The target was a DUF507 domain-containing protein from Campylobacterota.

Target sequence: MRLRLPHAPYVANKIAIDLFNAPFVKLTSGIEPVAKIAQEVLEEELKKEAALDEHVREIIEENEEEIEFNLADTRELFKLIKKRLAPEYGVILDFEDKYNDMAHKILKRLYEEDLILYDVPDNKVKNVIFDAIMNYIKSYDEIEDVVLEKISHYKKKLIPGTEEFELVFQRMFEDELRRRGMLQ

Starting binder sequence: NDDDASDDPTDDYNQFLRAVFQVLADWLMTLLIALKAADHNGQYAEARWLIYQIFDILRNSPVNSKKAIRRIIALLIELAEALERNRKAAAQ

This is the structural model for those sequences.
């Protein structure tokens, strides 16, 4: 499962909290500016991949008839074309390498902005960031299941896709993140 | 002829061949799309023609046809040679 663009603020908050709690790291200006920088980097990288995916979809649409006629698998073509174009977009496709690179970029920005101080090797601090990203991705389905279970017991029937459902879902999702120490 | 008749081991072999042919079709389609996008002056006409001939065999032949497999291999060799000629021509 990959990190989605709308979730960048939550992951950024978790990154900032985990850096704040790391005993070998000091945050010079607290959690909020660290979360802001982390969010900017995450969103920039995720937007590159979204642009790549859109271009691949356009190529497939332009060739839809030949793909069908030649009995090619559209799902596999998406992967193959995306692999060919990914360097052009600056997108890393390997799951761990992608988020490891994002963690390095976040640390670099935090250091350039004088938001972080440490005496340990860079890689140790980068791993705090990387682990925050990976732990968010790993726990997302569990958090969603908890929230949907709570919604099923809500005082009235909420219909998915309505504004009321989305507001209640977002509130409960944020409450669950706070319970897990992943949001302030 | 292949003695890959209708029992379960024969079905497994034919299923393997279908998977290999599917991978080939997907790879060739990706290449064809790339050549079409890059072809401004007909410089890839031979390569595109060879790919179309391979697709024709893939659509119209059983996966266990030794004759079809040998023809596909021959066409793939011709395709590699045509692409190399295109590469050399572009490099001057």
């Amino acid at each position: 499962m990959r990190l989605r663009l709308p979730h960048a603020p939550y992951v950024a908050n978790k990154i900032a909290i985990d850096l704040f709690n790391a005993p070998f790291v000091k945050l010079t200006s607290g959690i909020e500016p660290v979360a802001k920088i982390a969010q900017e980097v995450l969103e920039e990288e995720l937007k590159k991949e979204a642009a790549l995916d859109e271009h691949v979809r356009e190529i497939i649409e332009e060739n839809e008839e030949e793909i069908e006629f030649n009995l090619a698998d559209t799902r596999e073509l998406f992967k193959l074309i995306k692999k060919r174009l990914a360097p052009e977009y600056g997108v890393i496709l390997d799951f761990e390498d992608k988020y490891n690179d994002m963690a390095h970029k976040i640390l670099k920005r935090l250091y350039e902005e004088d938001l972080i101080l440490y005496d340990v090797p860079d890689n140790k601090v980068k791993n705090v960031i990387f682990d925050a990203i990976m732990n968010y991705i790993k726990s997302y389905d569990e958090i969603e299941d908890v929230v949907l279970e709570k919604i099923s017991h809500y005082k009235k029937k909420l219909i998915p896709g309505t504004e009321e459902f989305e507001l209640v879902f977002q509130r409960m999702f944020e409450d669950e993140l706070r319970r897990r120490g992943m949001l302030q | 002829n292949d003695d890959d008749a209708s029992d379960d081991p024969t079905d497994d072999y034919n299923q393997f061949l279908r998977a290999v042919f599917q991978v080939l079709a997907d790879w060739l389609m990706t290449l064809l799309i790339a050549l079409k996008a890059a072809d401004h002056n007909g410089q890839y006409a031979e390569a595109r023609w060879l790919i179309y001939q391979i697709f024709d065999i893939l659509r119209n032949s059983p996966v266990n046809s030794k004759k079809a497999i040998r023809r596909i291999i021959a066409l793939l060799i011709e395709l590699a040679e045509a692409l190399e000629r295109n590469r050399k021509a572009a490099a001057q």

All structures here were predicted and all binding outcomes computed from them, so nothing was measured.

The mutation L32R was expected to weaken binding severely. In the starting design, L32 sat on the binder's first helix and only grazed the target's E66 and N70. With arginine there, the binder could no longer be placed on the target with confidence. A positive charge near a glutamate might have looked attractive, but leucine's faint contacts did little to explain so large a loss. Perhaps the longer side chain did not fit, or leucine helped support the binder's own fold. The starting design remained the running best.

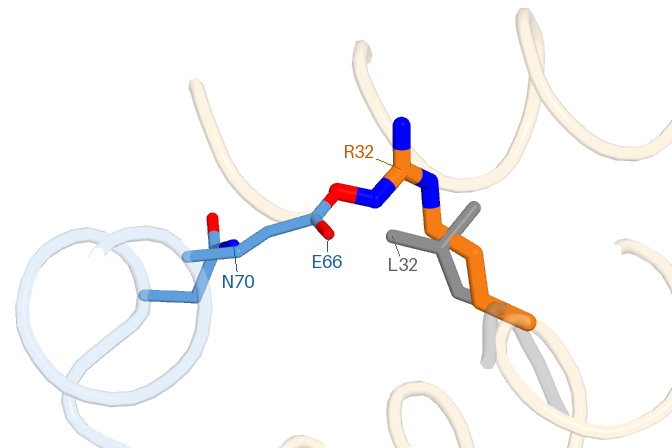
Close-up of L32R, with the old side chain in gray, the new one in orange and the target's E66 and N70 in blue. Throughout, dashed lines are the polar contacts of just the one model drawn; only those that persist from model to model count as bonds in the text.

The predicted outcome of W27E was a more stable complex with the target. The tryptophan, also on the first helix, had only brushed the target's L80, whereas the glutamate rested against it. Although glutamate is charged at its tip, the methylene groups of its stem can lie against a leucine. A plausible reading was that this slimmer side chain supplied the contact while leaving its charge in water. W27E was carried forward as the running best.

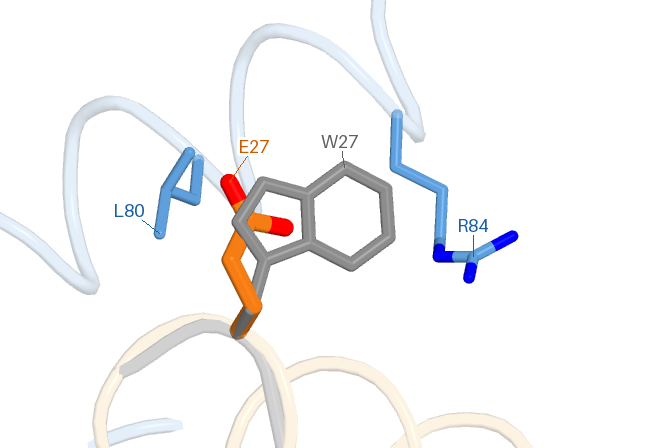
W27E beside the target's L80 and R84.

The A25I variant was one to drop, modelled as binding far worse than the running best. The binder's A25 lay on the first helix, just within reach of the target's N70 and A72, where a target helix gave way to a loop. Isoleucine left no reliable arrangement of the two proteins to inspect. Because it branches at its first side-chain carbon, it may have put bulk too close to the binder's backbone for this spot.

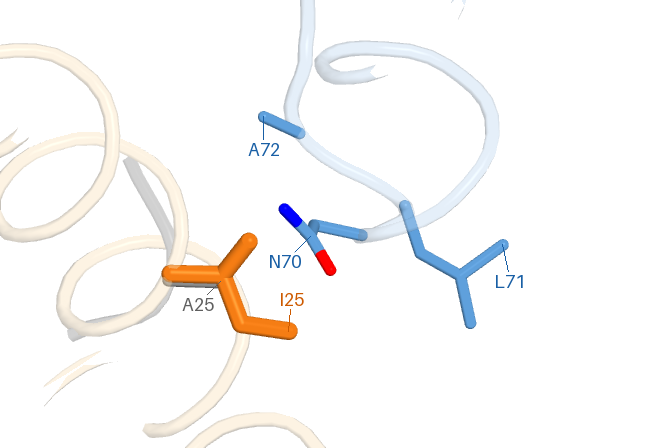
A25I laid onto the earlier design's pose, near the target's N70, L71 and A72.

M29Y was expected to weaken binding greatly, and it was set aside. From the first helix, the binder's M29 had nestled among the target's E66, I67, A72 and L77, a largely nonpolar patch. With tyrosine, the prediction no longer settled on a convincing complex. Methionine is unbranched and can bend to follow an uneven surface, so the likely difficulty was that a rigid ring with a polar tip could not occupy the same space.

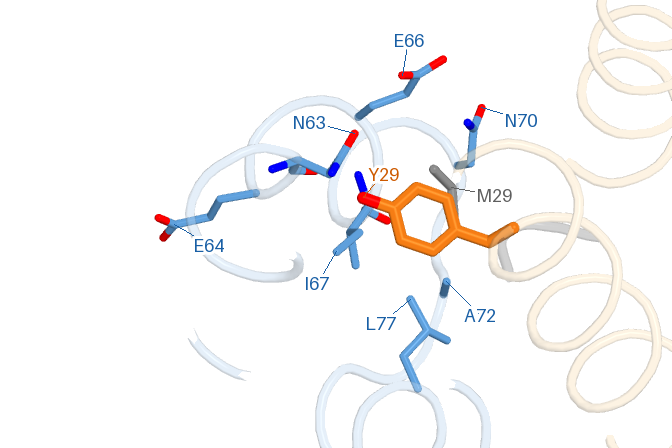
M29Y superimposed on the earlier design's pose, among target residues including E66, I67, A72 and L77.

For D26E, the computed outcome was a much less stable complex, so the running best stayed as it was. The binder's D26, on the first helix, had formed a hydrogen bond to the backbone of the target's D73 and leaned against its E76 and L77. With glutamate, the binder's placement became uncertain. The mutation kept the charge and added only a methylene group, which pointed to geometry as the cause. A backbone partner has little freedom to move, and aspartate probably had just the reach to meet it.

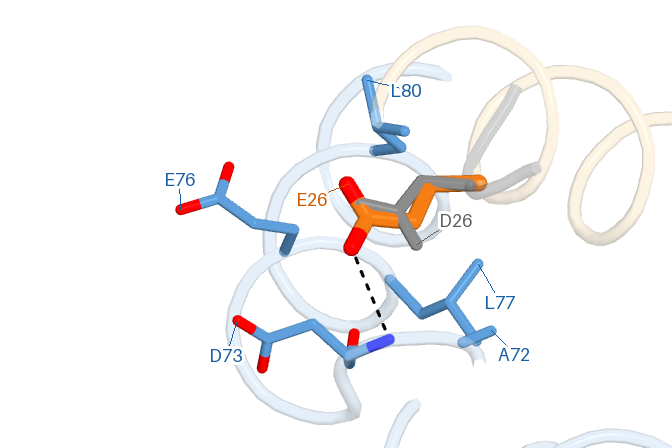
D26E with the target's A72, D73, E76, L77 and L80.

The L32Y variant was discarded, with far poorer predicted binding. In the running best, the binder's L32 made only glancing contact with the target's E66, yet tyrosine, like arginine before it, left the complex without a trustworthy model. The contacts again offered no explanation. The two replacements differed in chemistry but were both larger than leucine, which suggested limited room at this position.

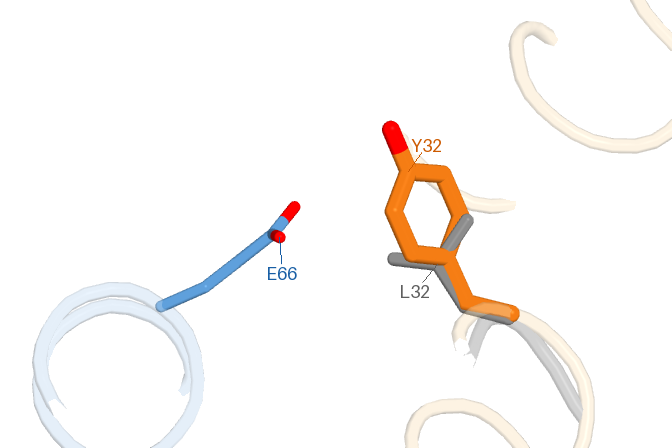
L32Y laid onto the earlier design's pose, next to the target's E66.

A25Y was expected to weaken binding by a wide margin and was not kept. Alanine's light touch on the target's N70 and A72 gave way to a complex too uncertain to read. Tyrosine lacks isoleucine's early branch, but its broad ring begins only one carbon farther out. It may therefore have crowded the same stretch of the target.

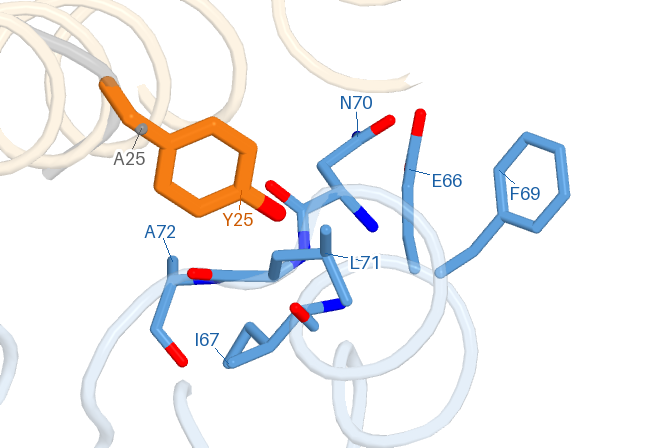
A25Y overlaid on the earlier design's pose, with target residues including F69, N70, L71 and A72.

The modelled outcome of A25W was a strongly destabilized complex, and this mutation was also left behind. Where the binder's alanine had skimmed the target's N70 and A72, tryptophan yielded no dependable binding arrangement. Together with isoleucine and tyrosine, it suggested that branched or rigid bulk near the backbone fitted poorly here, however much nonpolar surface it offered.

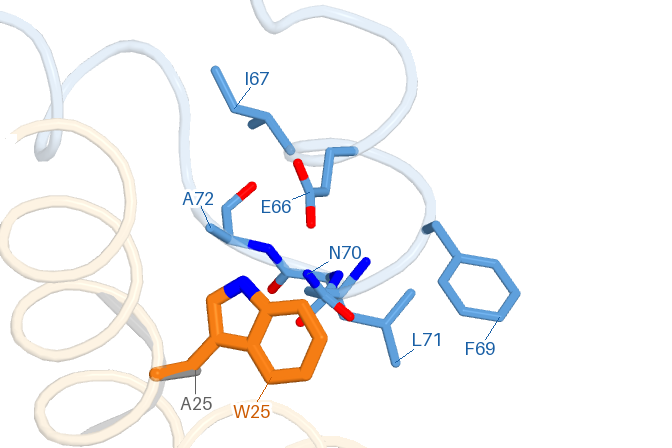
A25W overlaid on the earlier design's pose, with the target's E66, I67 and F69 through A72.

The A25R variant was a keeper, predicted to bind the target better. In place of alanine's faint contacts with the target's N70 and A72, arginine lay against the target's loop residue L71 and formed a hydrogen bond to its backbone. Size alone had evidently not been the obstacle at position 25. Arginine begins with a narrow, flexible chain and ends in hydrogen-bond donors that suit a backbone carbonyl, so it could plausibly thread out to the loop where wider side chains could not. The running best became W27E+A25R.

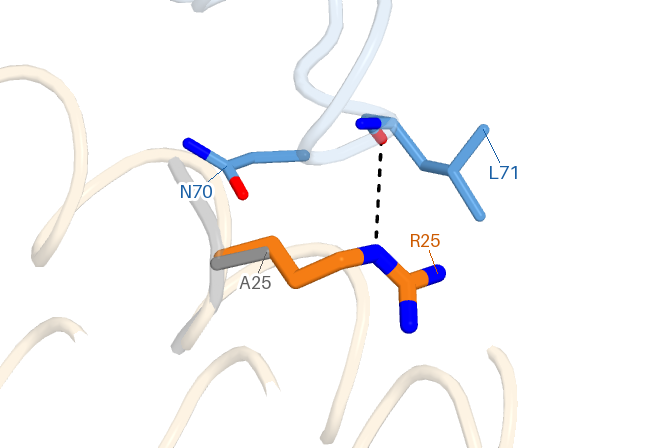
A25R alongside the target's N70 and L71.

A34F was expected to improve binding. Farther along the first helix, the binder's A34 had contacted only the target's R84. Phenylalanine kept that contact and also reached I81 and L85 on the same target helix. Those nonpolar side chains and the hydrocarbon stem of R84 offered a suitable surface for an aromatic ring. The binder's I33 lost a contact with the target's I67, but covering the new patch apparently outweighed this. The running best became W27E+A25R+A34F.

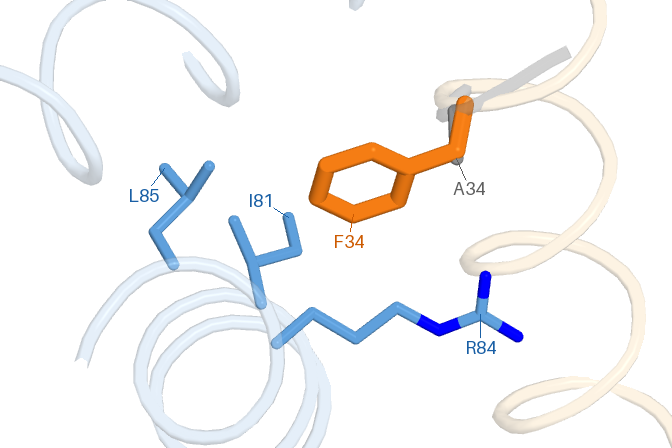
A34F with the target's I81, R84 and L85.

The predicted outcome of L31V was a complex of about the same stability. Leucine at this first-helix position had only grazed the target's R84, and valine did likewise. Shortening the side chain seemed neither to remove anything important nor to add anything useful. The running best kept L31.

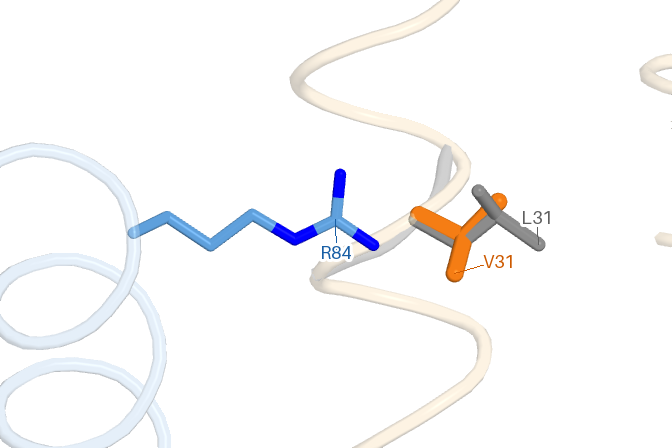
L31V near the target's R84.

The F55I variant was dropped, as it was computed to bind worse. The binder's F55, on the second helix, had rested against the target's N70, and isoleucine still did. Nearby, however, the binder's R59 lost its hydrogen bond to N70. New contacts from the binder's D26 to the target's L77, and from the binder's M29 to the target's N70, did not rescue the variant. Isoleucine's early branch may have disturbed the local arrangement on which that hydrogen bond depended.

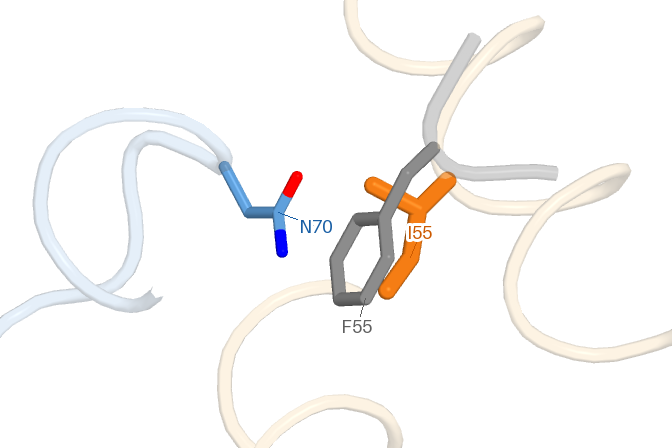
F55I beside the target's N70.

T30V was expected to leave binding essentially as it was. The binder's T30, on the first helix, lay against the target's L80, and valine touched both L80 and I81. Valine has nearly the shape of threonine, with a methyl in place of the hydroxyl, so it was a reasonable match for these nonpolar neighbours. The added contact nonetheless brought no clear benefit, suggesting that either compact side chain would serve. T30 stayed in the running best.

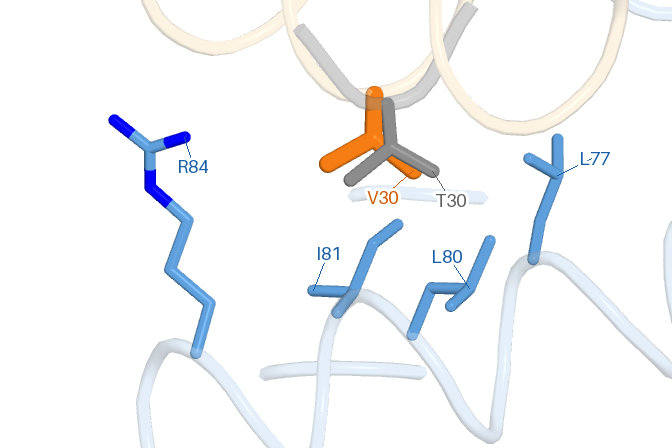
T30V with the target's L77, L80, I81 and R84.

For Y52H, the modelled outcome was little change in the stability of the complex. From the second helix, the binder's Y52 had formed a hydrogen bond to the target's E66, which the shorter histidine scarcely reached. That bond apparently contributed little, perhaps because water could replace it or because E66 also had the binder's K36 as a salt-bridge partner. The mutation was not carried forward.

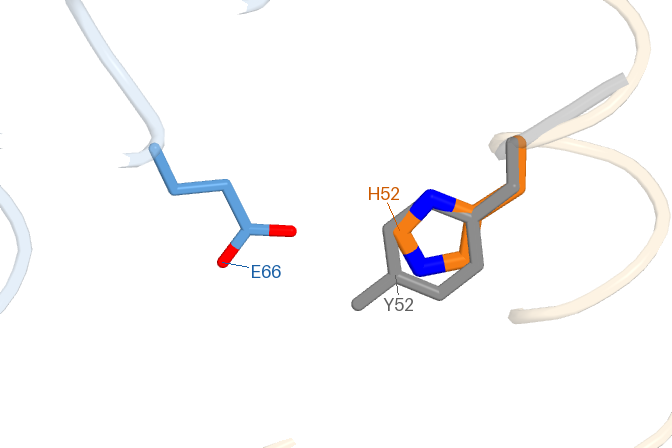
Y52H next to the target's E66.

The I33Y variant was one to drop, with weaker predicted binding. On the first helix, the binder's I33 had sat against the target's N63, whereas tyrosine contacted the target's I59 instead. Hydrogen bonds also disappeared between the binder's K36 and the target's N63, and between the binder's Y52 and the target's E66. The larger ring may have shifted this end of the interface. The missing bonds could have been a symptom of poor fit rather than its cause, since Y52H had given up the bond to E66 at no clear cost.

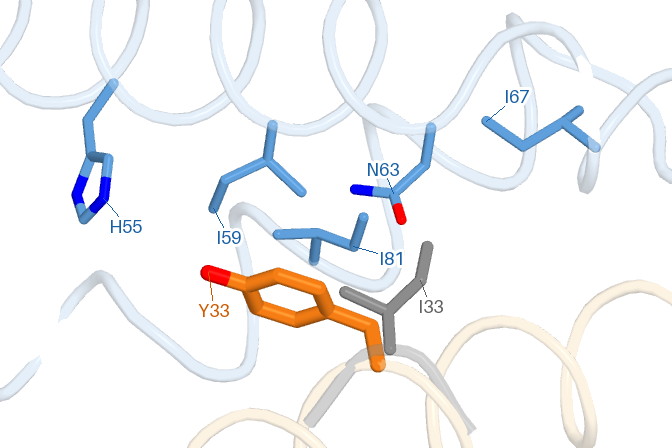
I33Y among the target's H55, I59, N63, I67 and I81.

The computed outcome of F55Q was a complex about as stable as before, so the running best retained F55. Glutamine lay against the target's N70 as phenylalanine had. The binder's R59 kept its hydrogen bond to N70 and gained close contact with it, while the binder's D26 picked up the target's L77. The hydrogen bonds from the binder's K36 to the target's N63 and from the binder's Y52 to the target's E66 were lost without a net penalty. Position 55 therefore did not seem to require a ring, and sparing the R59 hydrogen bond may have been what separated glutamine from isoleucine.

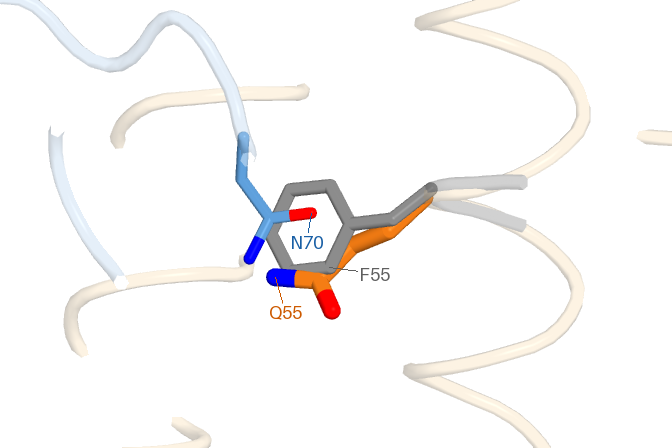
F55Q beside the target's N70.

The best design of the series was W27E+A25R+A34F. It had a confidently modelled interface and was predicted to bind far better than the starting design.

Final binder sequence: NDDDASDDPTDDYNQFLRAVFQVLRDELMTLLIFLKAADHNGQYAEARWLIYQIFDILRNSPVNSKKAIRRIIALLIELAEALERNRKAAAQ

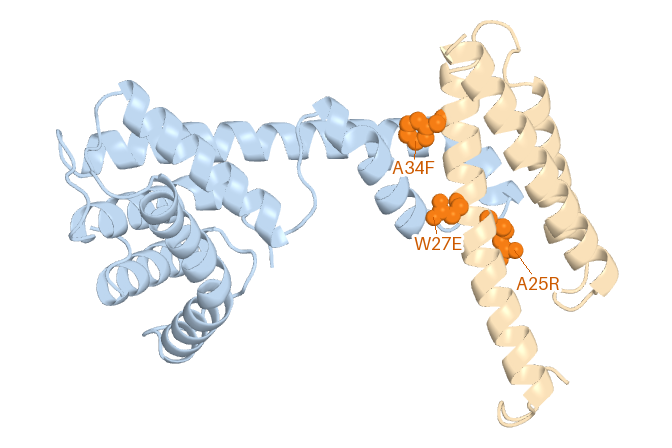
The whole final complex, with the target in pale blue, the binder in pale orange and the side chains changed by W27E+A25R+A34F as orange spheres.

Overall, the predictions favored a binder whose first helix offered hydrogen bonds to the target's loop and nonpolar contact to the helices on either side. At the loop, the binder's Q22 and R25 bonded to the backbone of the target's L71, and the binder's D26 to that of the target's D73. Position 25 did best with a long, flexible donor and position 26 with the short reach of aspartate. For nonpolar contact, the predictions favored a pliable methionine at binder position 29, against the target's I67, A72 and L77, and phenylalanine at 34, against the target's I81, R84 and L85. Beside the target's L80, they preferred glutamate to tryptophan at binder position 27 and accepted threonine or valine at 30. Next to the target's N63, they preferred isoleucine to tyrosine at binder position 33.

The binder's K36 added a salt bridge to the target's E66, and on the second helix F55 and R59 met the target's N70, with R59 also lying against the target's F69. The binder's Q22, K36 and R59 were never mutated, so their importance could only be inferred from contacts, while L31V, Y52H and F55Q showed where there was room for change. The predictions argued against isoleucine or large rings at binder position 25, a longer acid at 26, tyrosine at 29 or 33, arginine or tyrosine in place of L32, and isoleucine at 55.